# Supplementary Note: Interface mutations in a nanobody against a flavodoxin family protein

## The target surface and the starting design

The binder covered a ridged, arginine-rich face of the target, a flavodoxin family protein from a Synergistaceae bacterium. Two helices lined this face with positive charge, and between them ran a strand offering backbone, leucine side chains and a glutamate. All structures and all changes in binding described here came from a structure prediction model's own confidence in the interface; none was measured in the laboratory.

Target sequence: MKGTTVLFGSPRRGGNSESLAEAFLRGAGEKAGEIFRFHLEEPNAISGCMDCRQCWTGGKPCVLDDSMREIYEALRRSELILFVSPLYWYTWSGQIKLAIDRFLPFVSENALYTLKGKKSILFSTAGDTDPDCFDGLRFAYRASCELLGLESLLELLAHGIYRRGDIDGTEWLDRAERFGKSL

Starting nanobody sequence: QVQLVESGGGLVQAGGSLRLSCAASRRIDSLQVMAWFRQAPGKEREFVAKIESYRDITTYGDSVKGRFTISRDKGKNTVYLQMDSLKPEDTAVYYCAATDISSTFTGPEVFDYWGQGTQVTVSS

Both chains are numbered sequentially, not by an antibody scheme. In the starting model, binder CDR3 did most of the work. D100 and D112 formed salt bridges with target R175, and D112 also reached R178. I101 packed on L156 and R175, S102 hydrogen-bonded to R142 and E155, and F105 and V110 packed on F179. From CDR1, Q32 hydrogen-bonded to R138. From CDR2, E52 paired with R142 and Y54 packed on D135 and R138. This design was the first baseline.

## D112E

Carrying D112E, the complex was predicted to be about as stable as the baseline. This CDR3 residue kept its packing on target R175 and its salt bridges with R175 and R178. The likely reason is that glutamate carries the same negative charge as aspartate. A side-chain hydrogen bond from binder S102 to E155 disappeared, without a clear predicted cost. The baseline was retained.

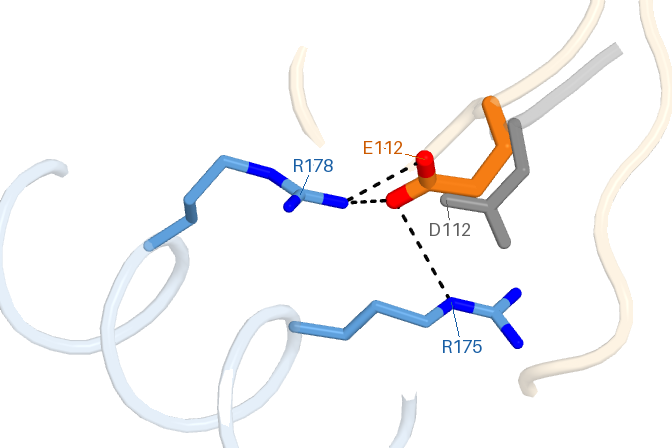
Close-up of D112E, with the old side chain in gray, the new one in orange and target residues R175 and R178 in blue. These views use one predicted model apiece and draw its polar contacts as dashes; the discussion ignores those that don't recur across predictions.

## S102P

The consequence of S102P for complex formation was predicted to be a large loss. In the baseline, S102 sat in CDR3 against the target strand, hydrogen-bonding to R142 and E155 and pairing backbone to backbone with E155. With proline, the model gave no reliable placement for the residue. Proline's rigid ring probably restricted the loop where it had to follow the strand. The baseline stayed unchanged.

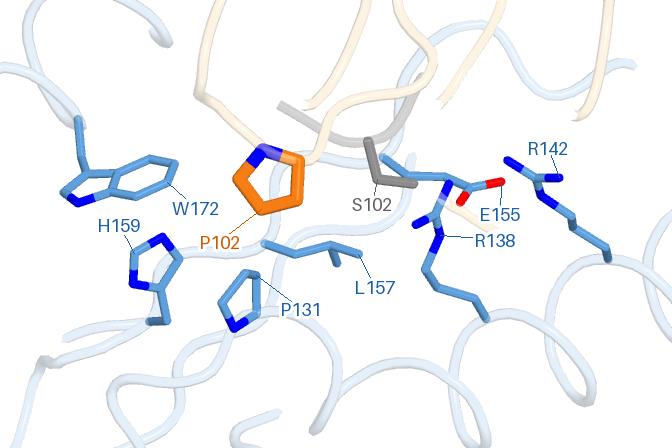
Close-up of S102P beside target residues R142, E155 and L157.

## Y54I and Y113Q

On my reading of the model, Y54I with Y113Q was a large predicted loss for binding. Y54, in CDR2, had packed on target D135 and R138, while Y113, late in CDR3, had made only slight contact with R175. Neither replacement was placed reliably. Isoleucine may have suited this charged patch poorly because it is purely nonpolar, but the two mutations were not separated. Neither was carried forward.

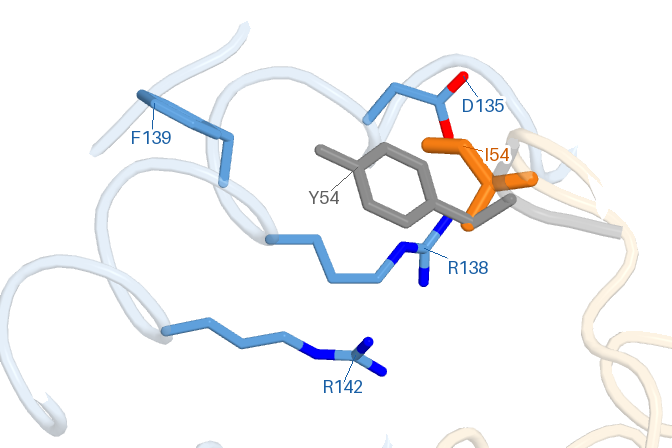
Close-up of Y54I, laid onto the pose of the earlier design, near target residues D135, R138, F139 and R142.

## S30D and I101E

For S30D with I101E, the model expected binding to fall sharply. S30, in CDR1, had only grazed target P131. I101, in CDR3, had packed on L156 and R175. The model could not position either new side chain with confidence. A plausible reason is that I101E put a charge against the nonpolar L156, although the share owed to S30D is unknown. The baseline was kept.

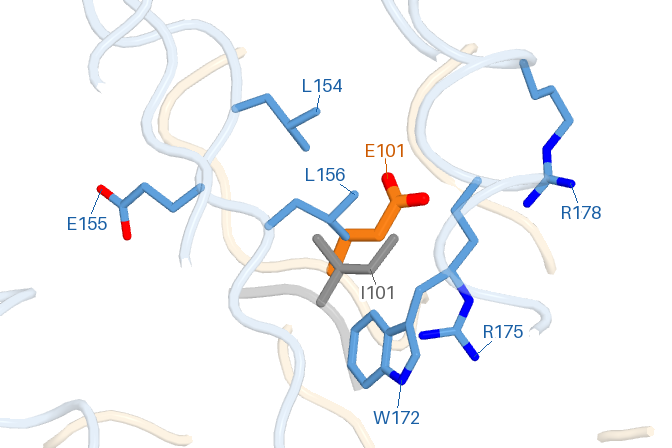
Close-up of I101E, with target residues L156, W172 and R175 among those drawn.

## S102L

Consider S102L, which was predicted to worsen binding, though less severely than S102P had. The baseline serine hydrogen-bonded to target R142 and E155; leucine had no dependable pose there. Leucine has no hydroxyl to offer these two charged residues, which probably contributed to the loss. The baseline again stood.

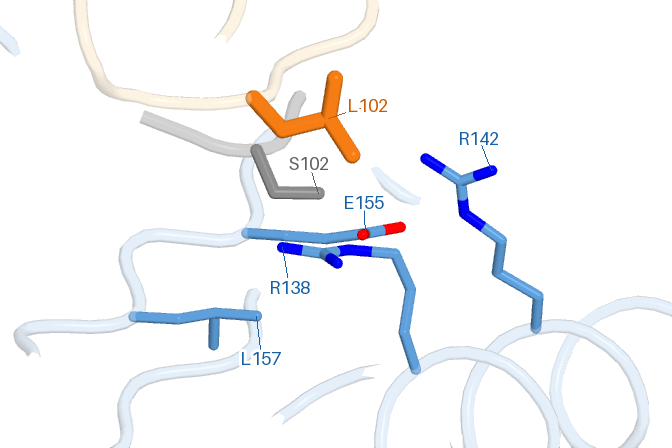
Close-up of S102L near target residues R138, R142, E155 and L157.

## T104S

If T104S was made, the binder was predicted to bind better. In CDR3, T104 had used its side chain to hydrogen-bond to the backbone of target S152. S104 instead paired backbone to backbone with L153 and packed on it. Elsewhere, Y54 gained packing on F139, and I101 and S103 gained packing on F179, while S102 lost its side-chain hydrogen bond to E155. The new backbone pairing with the target may account for much of the gain. T104S became part of the baseline.

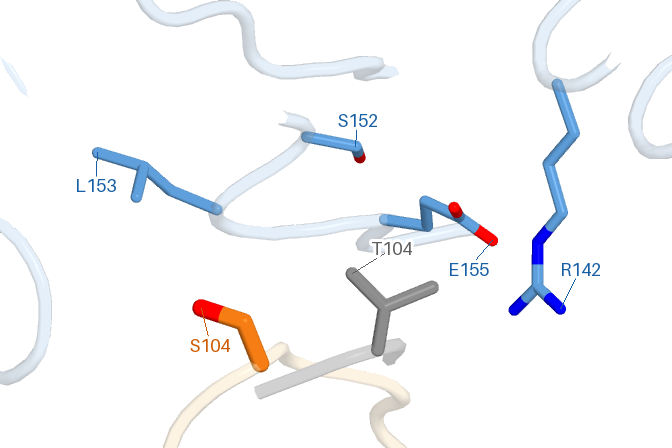
Close-up of T104S, with target residues R142, S152, L153 and E155.

## Y54I and S102N

Carrying Y54I and S102N, the complex was predicted to be far less stable than the new baseline. I54 still packed on target R138 but lost D135 and F139, including a hydrogen bond to the F139 backbone. N102 kept its backbone pairing with E155 and exchanged a hydrogen bond to R142 for one to E155. Q32 also lost its hydrogen bond to R138. Isoleucine's lack of polar groups could explain the thinner CDR2 contact, but the loss cannot be divided between the mutations. The baseline did not change.

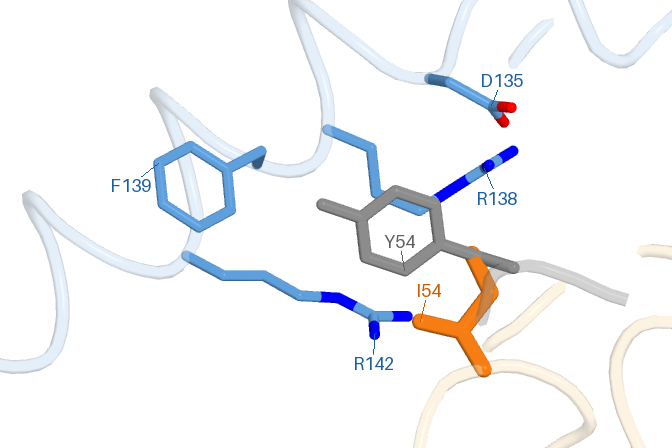
Close-up of Y54I near target residues D135, R138, F139 and R142.

## Q32E and E52R

The consequence of Q32E with E52R for complex formation was predicted to be a gain. In CDR1, E32 replaced a hydrogen bond to target R138 with a salt bridge. In CDR2, R52 gave up the old pairing with R142 but formed a salt bridge with E155 and hydrogen-bonded to the S152 backbone. Binder R55 also paired with E146, and F105 packed on L153 and S182, while Y54 moved off D135, R138 and F139. Each new charge faced its opposite on the target, a likely source of the gain, though the two were not tested apart. Both entered the baseline.

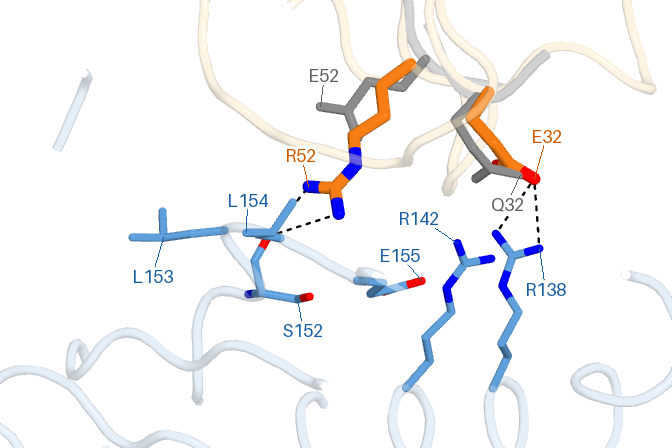
Close-up of Q32E and E52R, with the old binder laid onto the new pose, near target residues R138, S152 and E155.

## R55K and S102N

In my view of the prediction, R55K with S102N was a large loss for binding. K55, in CDR2, kept its salt bridge with target E146. N102 kept its backbone pairing and packing with E155, again exchanging a hydrogen bond to R142 for one to E155. The damage appeared elsewhere: E32 lost its salt bridge with R138, and R52 lost its contacts with S152 and E155. Why these conservative substitutions should disturb their neighbors is not evident from the contacts. Neither was adopted.

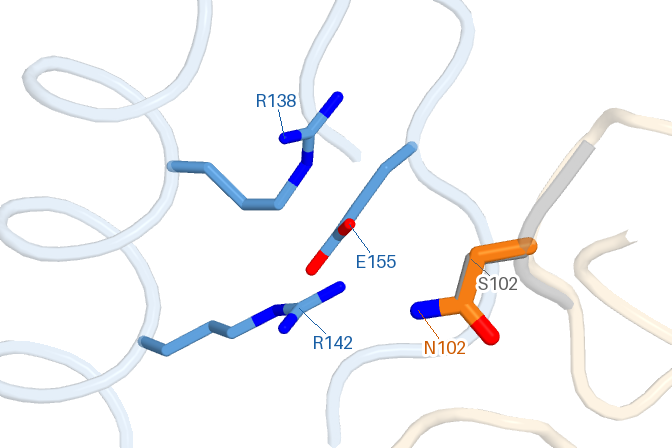
Close-up of S102N near target residues R138, R142 and E155.

## Y54W and D112N

For Y54W with D112N, the model expected binding to fall sharply. W54 packed on target R142, just as Y54 did in this baseline. N112, however, lost the salt bridges with R175 and R178 and kept only slight contact with R175. E32 also lost its pairing with R138. Asparagine's lack of charge offers a plausible reason, but a contribution from the larger tryptophan cannot be excluded. The baseline remained in place.

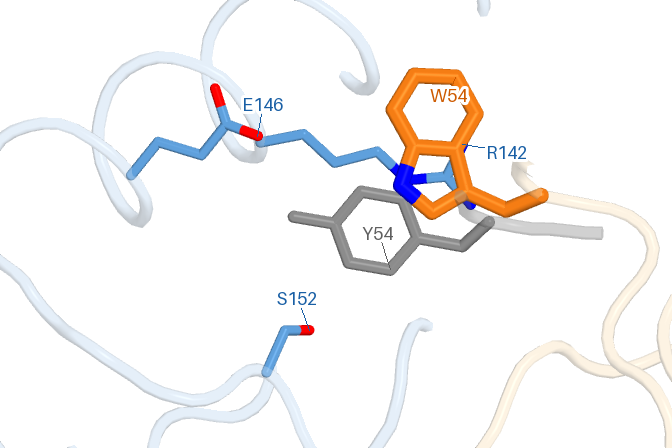
Close-up of Y54W near target residues R142, E146 and S152.

## S103N and G107T

Consider S103N with G107T, which was predicted to improve binding. N103, in CDR3, preserved the serine's packing on target L154 and F179. At position 107, where glycine had made no steady contact, threonine hydrogen-bonded to S182 and packed on it, while E109 gave up its own hydrogen bond to S182. Threonine supplied a side chain where glycine had none, which may have helped, though S103N could also have contributed. Both joined the baseline.

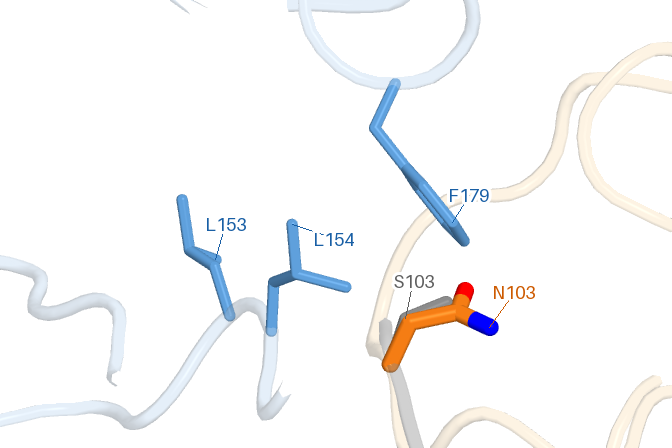
Close-up of S103N near target residues L153, L154 and F179.

## Y54D and S104T

If Y54D and S104T were made, the binder was predicted to bind better. D54 kept the packing on target R142 and added a salt bridge with it. T104, a return to the starting residue, retained the backbone pairing and packing with L153, and its side chain now hydrogen-bonded to the L153 backbone rather than that of S152. I101 gained packing on W172. In exchange, R52 lost its contacts with S152 and E155, and S102 its hydrogen bond to R142. The new pairing of opposite charges at D54 probably helped, but the mutations were not separated. Both were carried forward.

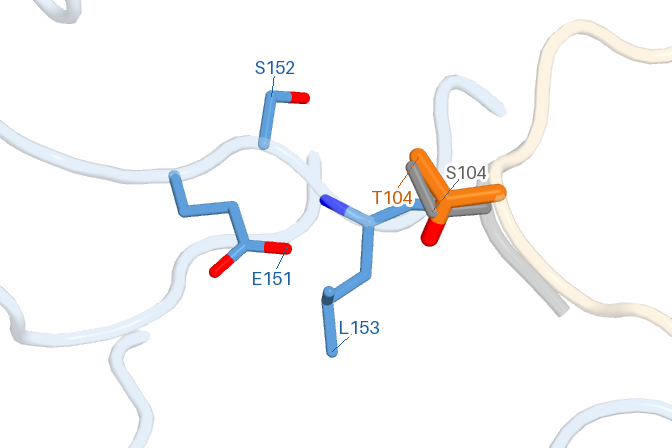
Close-up of S104T near target residues E151, S152 and L153.

## D54E and D100R

Carrying D54E and D100R, the complex was predicted to be far less stable than the baseline. E54 still packed on target R142 but lost the salt bridge and lay close to the like-charged E155. R100, in CDR3, lost the salt bridge with R175 and made no steady contact. E32 gained a pairing with R142, while D112 lost R178 and I101 lost W172. Reversing the charge opposite R175 probably caused repulsion, though D54E may share the blame. The baseline was unchanged.

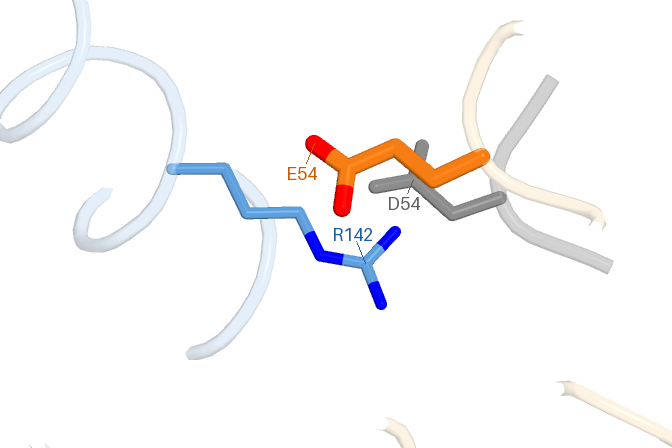
Close-up of D54E near target residue R142.

## I101L and V110W

The consequence of I101L with V110W for complex formation was predicted to be a large loss. I101 had packed on target L156, W172, R175 and F179, and V110 on F179. Neither new residue settled into a trustworthy position, so there were no contacts to compare. The much larger tryptophan may have been hard to accommodate, but the effect of I101L is unresolved. Both were set aside.

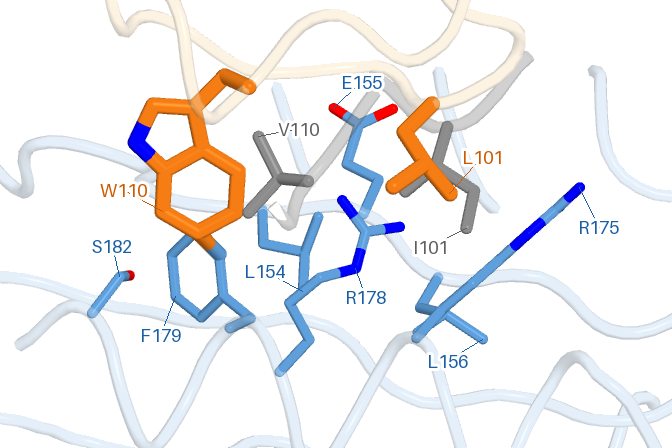
Close-up of I101L and V110W, with target residues L156, R175 and F179 among those drawn.

## S102P in the later baseline

My reading is that S102P, tried again in the improved background, was a predicted loss for binding. This time P102 was placed, keeping its backbone pairing and packing with target E155. D54 lost its packing on R142, and I101 its packing on W172. Proline's rigidity may have shifted the surrounding loop, although the contacts explain the result only in part. The baseline was kept.

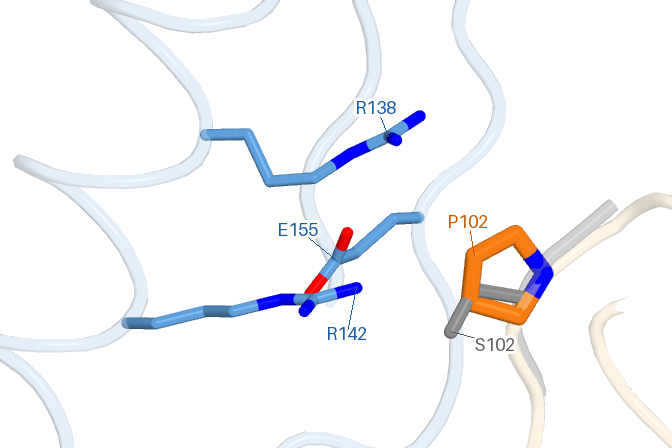
Close-up of S102P in the later background, near target residues R138, R142 and E155.

## The final design

The best design overall was therefore the baseline set by Y54D and S104T. It differed from the start by Q32E, E52R, Y54D, S103N and G107T, and was predicted to bind far better, with a confidently modelled interface.

Final nanobody sequence: QVQLVESGGGLVQAGGSLRLSCAASRRIDSLEVMAWFRQAPGKEREFVAKIRSDRDITTYGDSVKGRFTISRDKGKNTVYLQMDSLKPEDTAVYYCAATDISNTFTTPEVFDYWGQGTQVTVSS

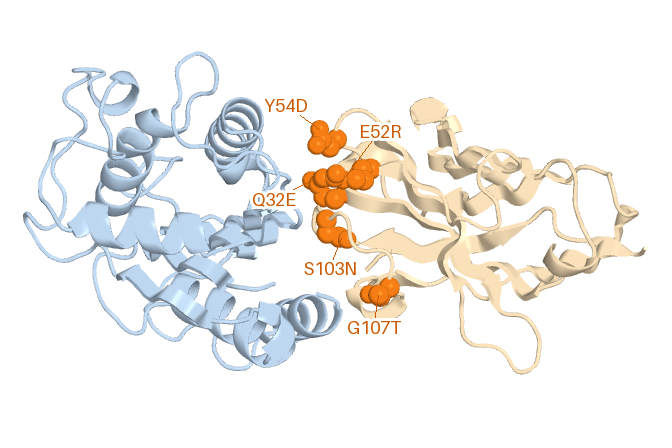
The whole final complex, with the target in pale blue, the binder in pale orange and the side chains that differ from the start as orange spheres.

## What this target wants from a binder

The predictions favor acids facing the target's arginines: E32 toward R138, D54 toward R142, D100 toward R175, and D112 toward R175 and R178. Glutamate was tolerated at 112 when tested alone. Losing the charge at 112, reversing it at 100 or lengthening the acid at 54 each accompanied a large predicted loss, always alongside another mutation.

Along the strand, the predictions favor serine at 102, where proline and leucine each did worse alone; asparagine appeared only in losing pairs. Position 104 suits a small hydroxyl residue that pairs with the L153 backbone, as both serine and threonine did. Isoleucine at 101 and valine at 110 are best kept for their nonpolar packing, although their replacements were never tested singly. F105, never varied, packed on L153, F179, S182 and L183.

N103 and T107 are favored as a pair, with T107 adding contact to S182. The case for R52 is weaker, since its contacts had gone by the final model. The choices to avoid are rigid or greasy residues at 102, isoleucine at 54, and positive charge facing the arginines.